Scientist: What surface does this 68-residue minibinder cover? Its target is a nitroreductase family deazaflavin-dependent oxidoreductase from Actinomycetota.

Target: MHVANPIDKVLVPLTRGWLSLAPGQPVLVLEHVGAKSGQRRRTPLLYLTDGDDLVVIASAGGAARHPAWLHNLRAHPRVKLFLRGGTGVYVARETEGEDRERLWRQATAVYGGYDTYKDRAADRQIPVVRLSPAV

Starting binder: GDIAQIEWEGDKVIITLTDGSTLTYPKKDINPDVLLRIFVENADDPLSEEEQKRLFAFIKEMLKLMNQ

This is the structural model for those sequences.
């Protein structure tokens, strides 16, 4: 056992994710529309990059239910992202199969705590969402 | 628990902790110092002074994005 520093713990909670990050990267703000309310919401998320795409993990800290923003992206996949380099429109797609597994391994290599969230989310597979720039 | 998610909706800010519980604040009451206190008070493990400084910097960056 060599966890001597709490920042080796699970990511996607903002607390632990931000403490694990290299400077100057990887927070975006997702603007999404509530599936029931129709109201605009803004949610900061940690992200990874894969080529020109951004990748977010719908872990909700390992909670048993998917986060509301995932349900909203399913209903309204075309979203605005606010990024350090500027604002853009992106299209969300949940990944499947080998693509999802590769991105999950990539995430756990950077943020070693995602496996702990998998255990907490016992009734659900944690979605890995790709956000591609709208052209 | 640690903070798992923050969400701005209308005039409210909704903070979800890793145990699934929520805290709700008027949007006007949220600023970097208030958010840092919330992060620190709910952290699963105590945060060092250096960790708090790093967290404060990320909070400020996130709030800048929120206000674009």
């Amino acid at each position: 056992m060599h966890v001597a520093n709490p920042i080796d713990k699970v990511l996607v909670p903002l607390t632990r994710g931000w403490l694990s990050l290299a400077p100057g990267q990887p927070v975006l703000v997702l603007e999404h529309v509530g599936a029931k309310s129709g109201q605009r919401r803004r949610t900061p998320l940690l992200y990874l990059t894969d080529g020109d795409d951004l990748v977010v993990i719908a872990s909700a800290g390992g909670a048993a239910r998917h986060p509301a923003w995932l349900h909203n992206l399913r209903a309204h996949p075309r979203v605005k992202l606010f990024l350090r380099g500027g604002t853009g429109v992106y299209v969300a797609r949940e990944t499947e199969g080998e693509d999802r597994e590769r991105l999950w391994r990539q995430a756990t290599a950077v943020y070693g705590g995602y496996d702990t969230y998998k255990d907490r989310a016992a009734d659900r597979q944690i979605p890995v969402v790709r956000l591609s720039p709208a052209v | 628990g640690d903070i798992a998610q923050i969400e701005w909706e209308g005039d409210k800010v909704i903070i979800t902790l890793t145990d699934g519980s929520t805290l709700t604040y008027p949007k006007k009451d949220i600023n970097p110092d208030v958010l840092l206190r919330i992060f620190v008070e709910n952290a699963d493990d105590p945060l060092s002074e250096e960790e708090q400084k790093r967290l404060f910097a990320f909070i400020k960056e996130m709030l800048k994005l929120m206000n674009q």

Colleague: It covers a hydrophobic patch around target Leu14, Trp18 and Pro44, a strand bearing Arg41 and Arg42, and a cluster of Val27, Val29, Phe82 and Leu83. Every structure and binding effect we discuss is computed, not measured.

Scientist: What is the expected effect of Trp8Tyr+Thr18Ala in the binder?

Colleague: It is expected to enhance binding, and becomes the incumbent, the design we build on. Tyr8 keeps the backbone hydrogen bond with target Arg42 and rests against that residue instead of Pro44. Ala18 gives up target Pro13. Neither replacement can take sole credit.

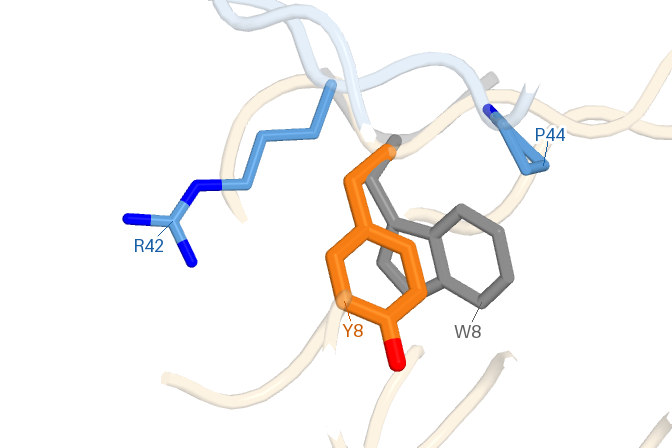
Trp8Tyr near target Arg42 and Pro44, with the old side chain gray, the new orange and target residues blue. These views use one predicted model apiece and draw its polar contacts as dashes; the text follows the consensus of the predictions, so the two can differ.

Scientist: Does Phe39Asn+Gln68Lys hold on more tightly?

Colleague: Seemingly not; its predicted grip loosens greatly. Asn39 loses the ring's packing against target Thr15 and Trp18, probably uncovering hydrophobic surface. Lys68 trades target Arg42 and Phe82 for a hydrogen bond to Leu83's backbone.

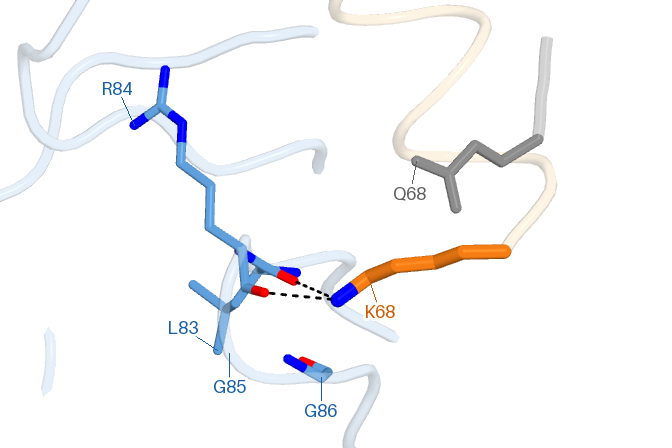
Gln68Lys near target Leu83 and Arg84, with the old binder overlaid on the new pose.

Scientist: What happens if we go with Asp2Phe+Gln5Trp?

Colleague: Predicted binding gets weaker. Phe2 cannot keep the salt bridge to target Arg16, and Trp5 leaves Thr43 for Ala60. Binder Glu7 also loses its hydrogen bond to target His32, so the new packing may not repay the polar losses.

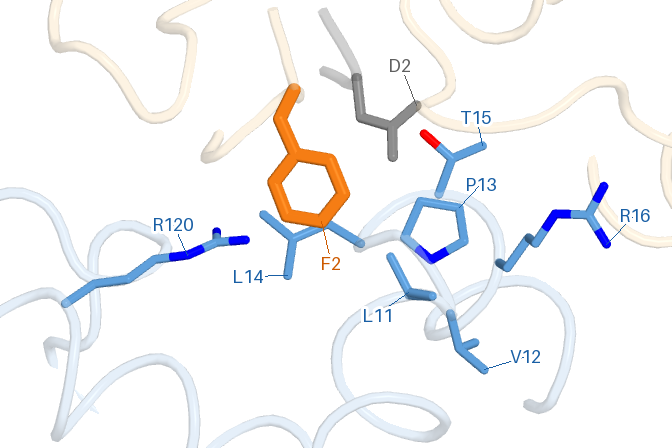
Asp2Phe near target Pro13, Arg16 and Arg120.

Scientist: True or false: Ile3Leu+Ile6Gln+Glu7Arg strengthens binding.

Colleague: False; modelled binding is far weaker, with no reliable pose. The incumbent's Ile6 lies against target Leu14 and Pro44, and its Glu7 pairs with Arg41. Making the first polar and the second positive plausibly spoils both.

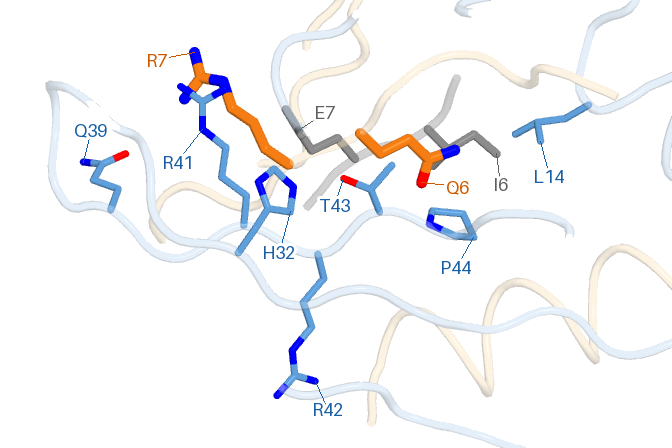
Ile6Gln+Glu7Arg overlaid on the earlier pose, near target Leu14, Arg41 and Pro44.

Scientist: What is the net effect of Asp44Glu+Met66Ala?

Colleague: A net loss in predicted binding. Binder position 44 hardly engages the target either way. Ala66, on the second helix, still reaches target Val29 but loses methionine's packing against Arg42 and Pro44, probably leaving a gap.

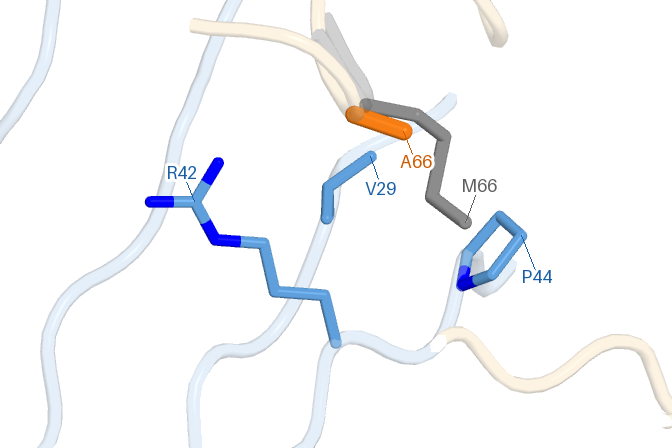
Met66Ala near target Val29, Arg42 and Pro44.

Scientist: Does Gly1Asn+Asp2Leu+Met66Gln improve binding, or is it a liability?

Colleague: It's a large predicted liability. Asn1 has no lasting contact, Leu2 forfeits the salt bridge to target Arg16, and Gln66 loses target Val29 and Pro44, which presumably suit methionine better than an amide.

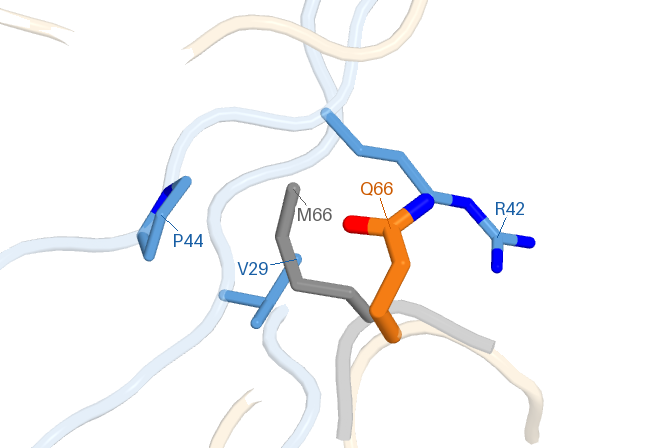
Met66Gln near target Val29, Arg42 and Pro44.

Scientist: What should we expect from Gly1Ser+Glu41Lys+Phe58Lys?

Colleague: It is expected to enhance binding, and becomes the incumbent. On the second helix, Lys58 gives up target Trp18 but keeps Leu21 and hydrogen-bonds to the backbones of Ala22 and Gln25. Lysine's greasy stem and charged tip may suit this loop, though the other replacements could contribute without steady contacts.

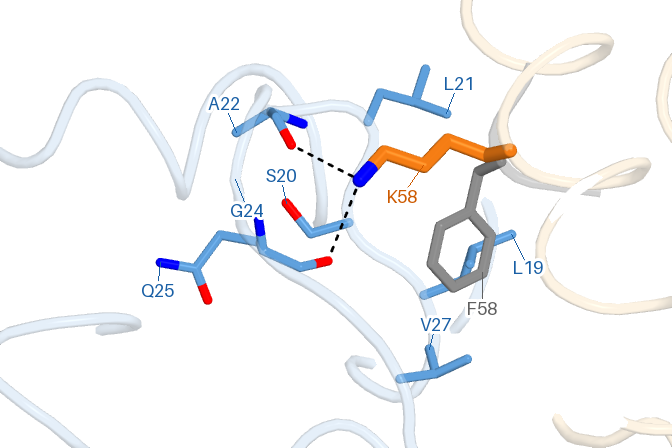
Phe58Lys near target Leu21, Ala22 and Gln25.

Scientist: Does Gln5Tyr+Phe39Val grip more tightly?

Colleague: Seemingly not; its modelled grip loosens and the pose shifts. Tyr5 moves from target Thr43 to Ala68 and Trp69, while the smaller Val39 exchanges Trp18 for Leu11. The shift may be what costs binder Ile3 its backbone bond with target Leu14.

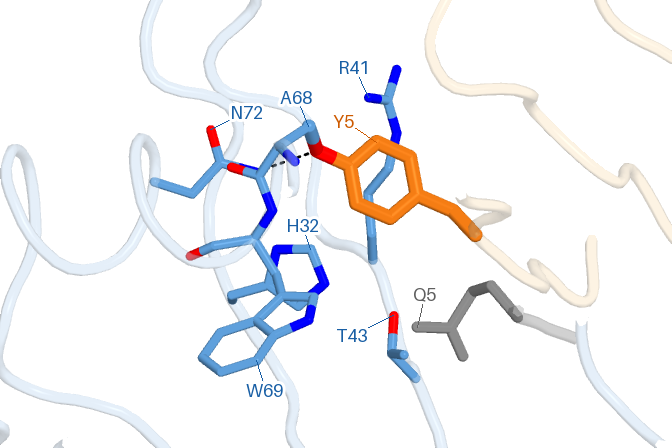
Gln5Tyr near target Thr43, Ala68 and Trp69, with the old binder overlaid on the new pose.

Scientist: What happens with Ile3Thr+Asn67Leu?

Colleague: Predicted binding gets much weaker, again in a shifted pose. Thr3 loses the backbone hydrogen bonds with target Leu14 and Trp18, so isoleucine may help position this binder loop. Leu67 loses only a glancing contact with target Arg42.

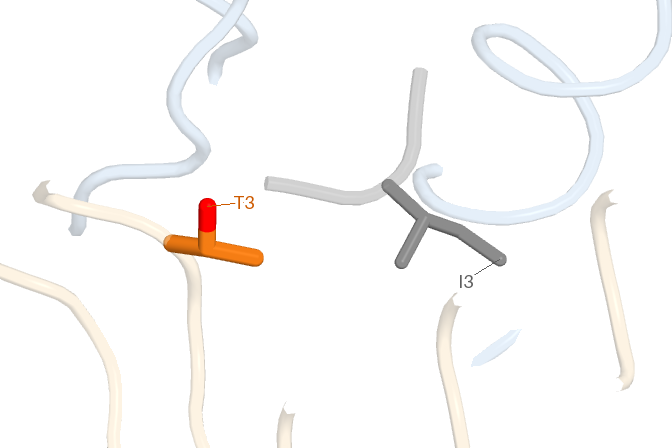
Ile3Thr, with the old binder overlaid on the new pose and no target residue close enough to draw.

Scientist: True or false: Glu9Asp+Leu55Glu+Glu61Phe strengthens binding.

Colleague: False; computed binding falls sharply, and no dependable pose emerges. The incumbent's Glu9 and Glu61 form salt bridges with target Arg41 and Arg84. Shortening one, removing the other and putting a charge near the target's leucines could each hurt.

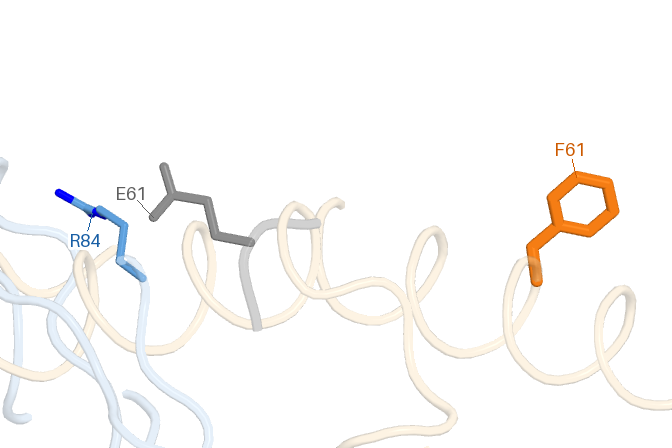
Glu61Phe overlaid on the earlier pose, near target Arg84.

Scientist: What is the net effect of Ile6Leu+Phe39Ile+Met62Tyr?

Colleague: A large net loss in predicted binding. Leu6 only grazes target Trp18 and Ile39 loses it, although Tyr62 keeps it and adds Val27. Shape apparently matters here as well as hydrophobicity.

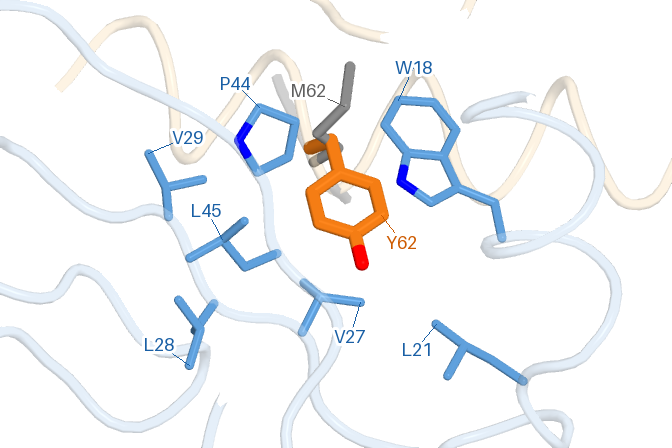
Met62Tyr near target Trp18, Val27 and Pro44.

Scientist: Is Ala4Tyr+Glu49Lys an improvement or a liability?

Colleague: It improves predicted binding and becomes the incumbent. Ala4, on the first strand, offers only a backbone bond to target Trp18; Tyr4 instead lies against Leu11 and Ala60 and hydrogen-bonds to Ser59's backbone. That reach plausibly helps, but its effect cannot be separated from that of Lys49, which has no stable contact.

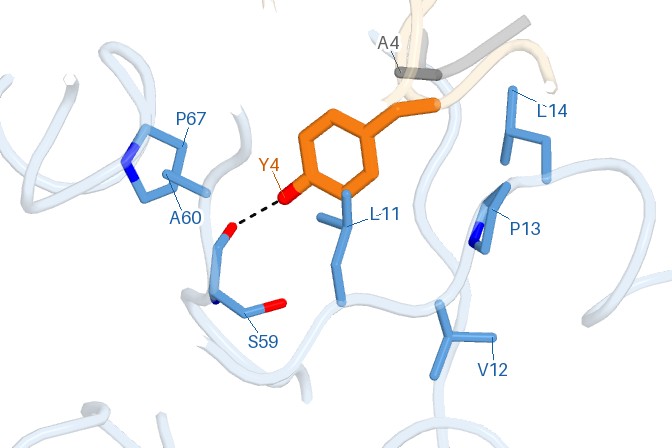
Ala4Tyr near target Leu11, Ser59 and Ala60.

Scientist: What is the expected effect of Tyr4Ala+Phe39Gln?

Colleague: It is expected to diminish binding greatly, leaving no trustworthy pose. It removes the rings that meet target Leu11, Ala60 and Thr15. Earlier designs dock with Ala4, so I suspect Gln39 contributes.

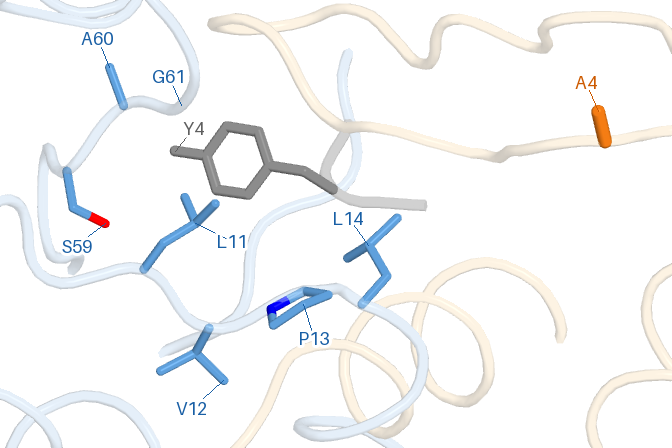
Tyr4Ala overlaid on the earlier pose, near target Leu11, Ser59 and Ala60.

Scientist: Does Ala18Tyr+Lys58Arg+Gln68Asp hold on more tightly?

Colleague: Seemingly not; its predicted grip loosens. Tyr18 adds hydrogen bonds to the target backbone at Asp8, Lys9 and Leu11, as does Arg58 at Leu21 and Ala22, while Asp68 loses one to target Thr87. The contacts don't readily explain the decline.

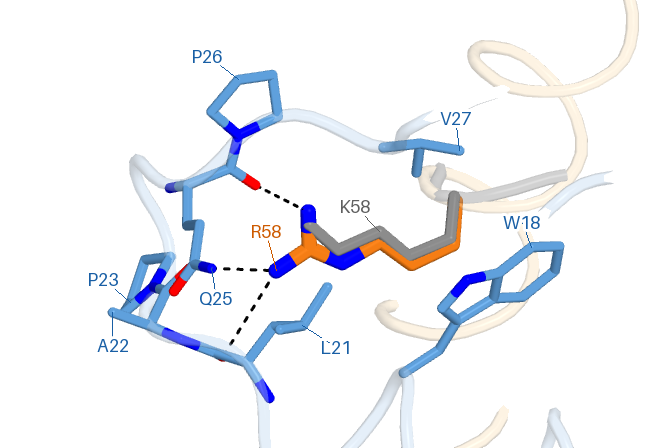
Lys58Arg near target Leu21, Ala22 and Gln25.

Scientist: What happens if we choose Tyr4Ala+Ala18Thr+Phe39Gln?

Colleague: Predicted binding gets much weaker, and the pose is uncertain. Restoring the binder's original Thr18, near target Pro13, does not make up for losing both rings.

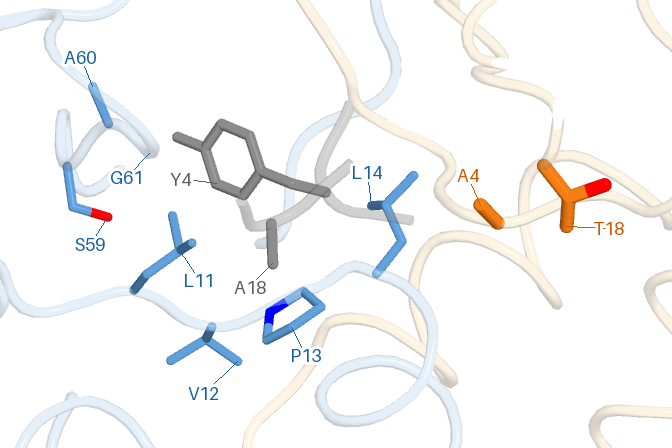
Tyr4Ala+Ala18Thr overlaid on the earlier pose, near target Leu11, Pro13 and Ala60.

Scientist: True or false: Gln5Lys+Leu65Ile strengthens binding.

Colleague: False; modelled binding is far weaker. Lys5 loses target Thr43, and Ile65 loses leucine's hold on Val27, Val29, Phe82 and Leu83. Isoleucine branches closer to the backbone and may fit that cluster poorly, though the lysine could also be responsible.

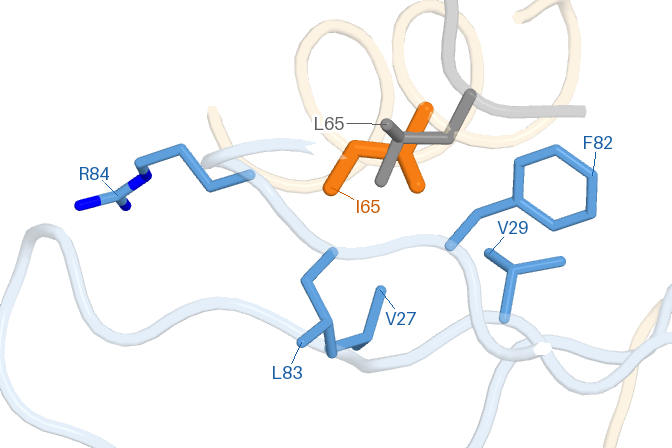
Leu65Ile near target Val27, Val29, Phe82 and Leu83.

Scientist: What is the net effect of Ile3Leu+Gln5Glu?

Colleague: A large net loss in computed binding. Leu3 keeps the backbone bond with target Leu14, but Glu5 only brushes Thr43, and binder Tyr4 loses its bond to target Ser59. These modest changes don't fully explain the drop.

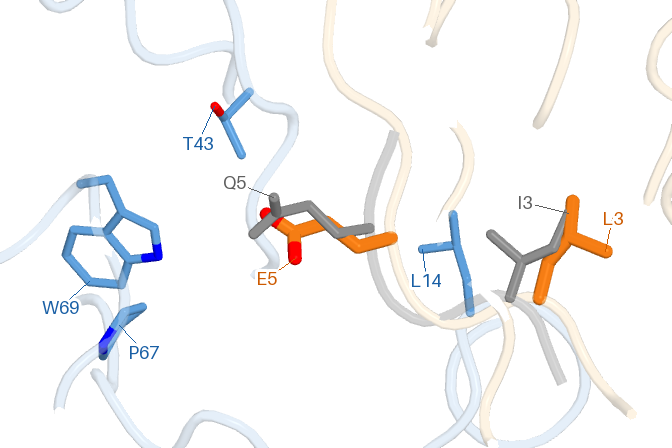
Ile3Leu+Gln5Glu near target Leu14, Thr43 and Trp69.

Scientist: Does Glu9Pro+Met66Asn improve binding, or is it a liability?

Colleague: It's a severe predicted liability, with no credible pose. Pro9 removes the charge that pairs with target Arg41 and may distort the binder's strand. Asn66 is probably too short and polar for target Val29 and Pro44.

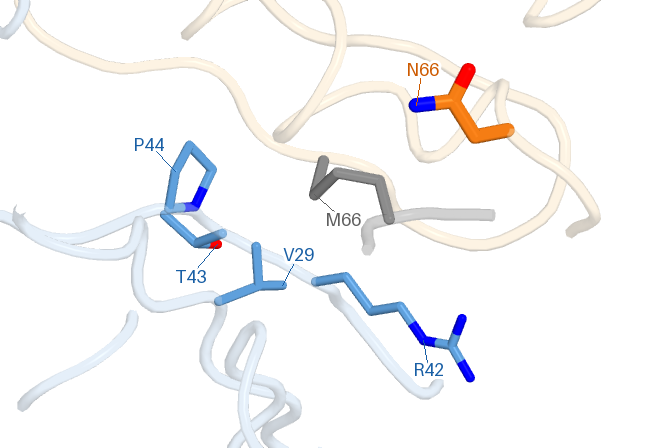
Met66Asn overlaid on the earlier pose, near target Val29, Arg42 and Pro44.

Scientist: Which design comes out best overall?

Colleague: The one combining Trp8Tyr+Thr18Ala, Gly1Ser+Glu41Lys+Phe58Lys and Ala4Tyr+Glu49Lys. It is predicted to bind far better than the start, with a confidently modelled interface.

Final binder: SDIYQIEYEGDKVIITLADGSTLTYPKKDINPDVLLRIFVKNADDPLSKEEQKRLFAKIKEMLKLMNQ

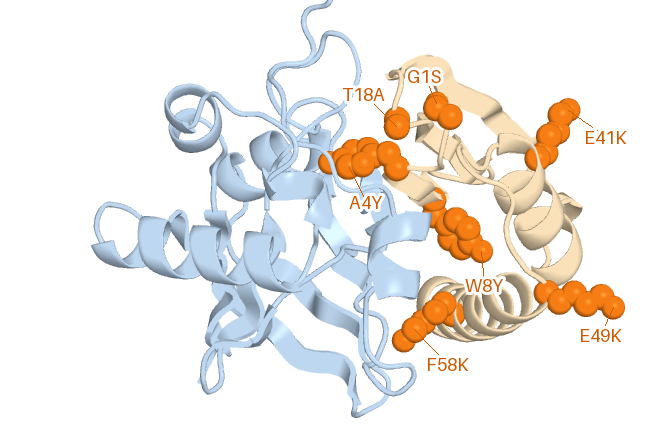
The final complex, with the target pale blue, the binder pale orange and side chains that differ from the start as orange spheres.

Scientist: So what does this target want from a binder?

Colleague: The predictions favor a first strand that pairs with target Arg42 through the backbone of binder Tyr8, with Glu7 and Glu9 facing target Arg41. Nearby, they favor binder Ile3, Gln5 and Ile6, plus Tyr4 reaching target Leu11 and Ala60.

On the binder's helices, they favor aromatic Phe39 against target Thr15, hydrophobic Met62, Leu65 and Met66 across target Val27, Val29 and Pro44, Lys58 bonding to the target's loop backbone, and Glu61 beside target Arg84.

They disfavor removing those acids, putting small or polar residues at binder positions 39 and 66, and even swapping leucine and isoleucine at the interface. Because the replacements come in groups, each single-position preference remains an inference.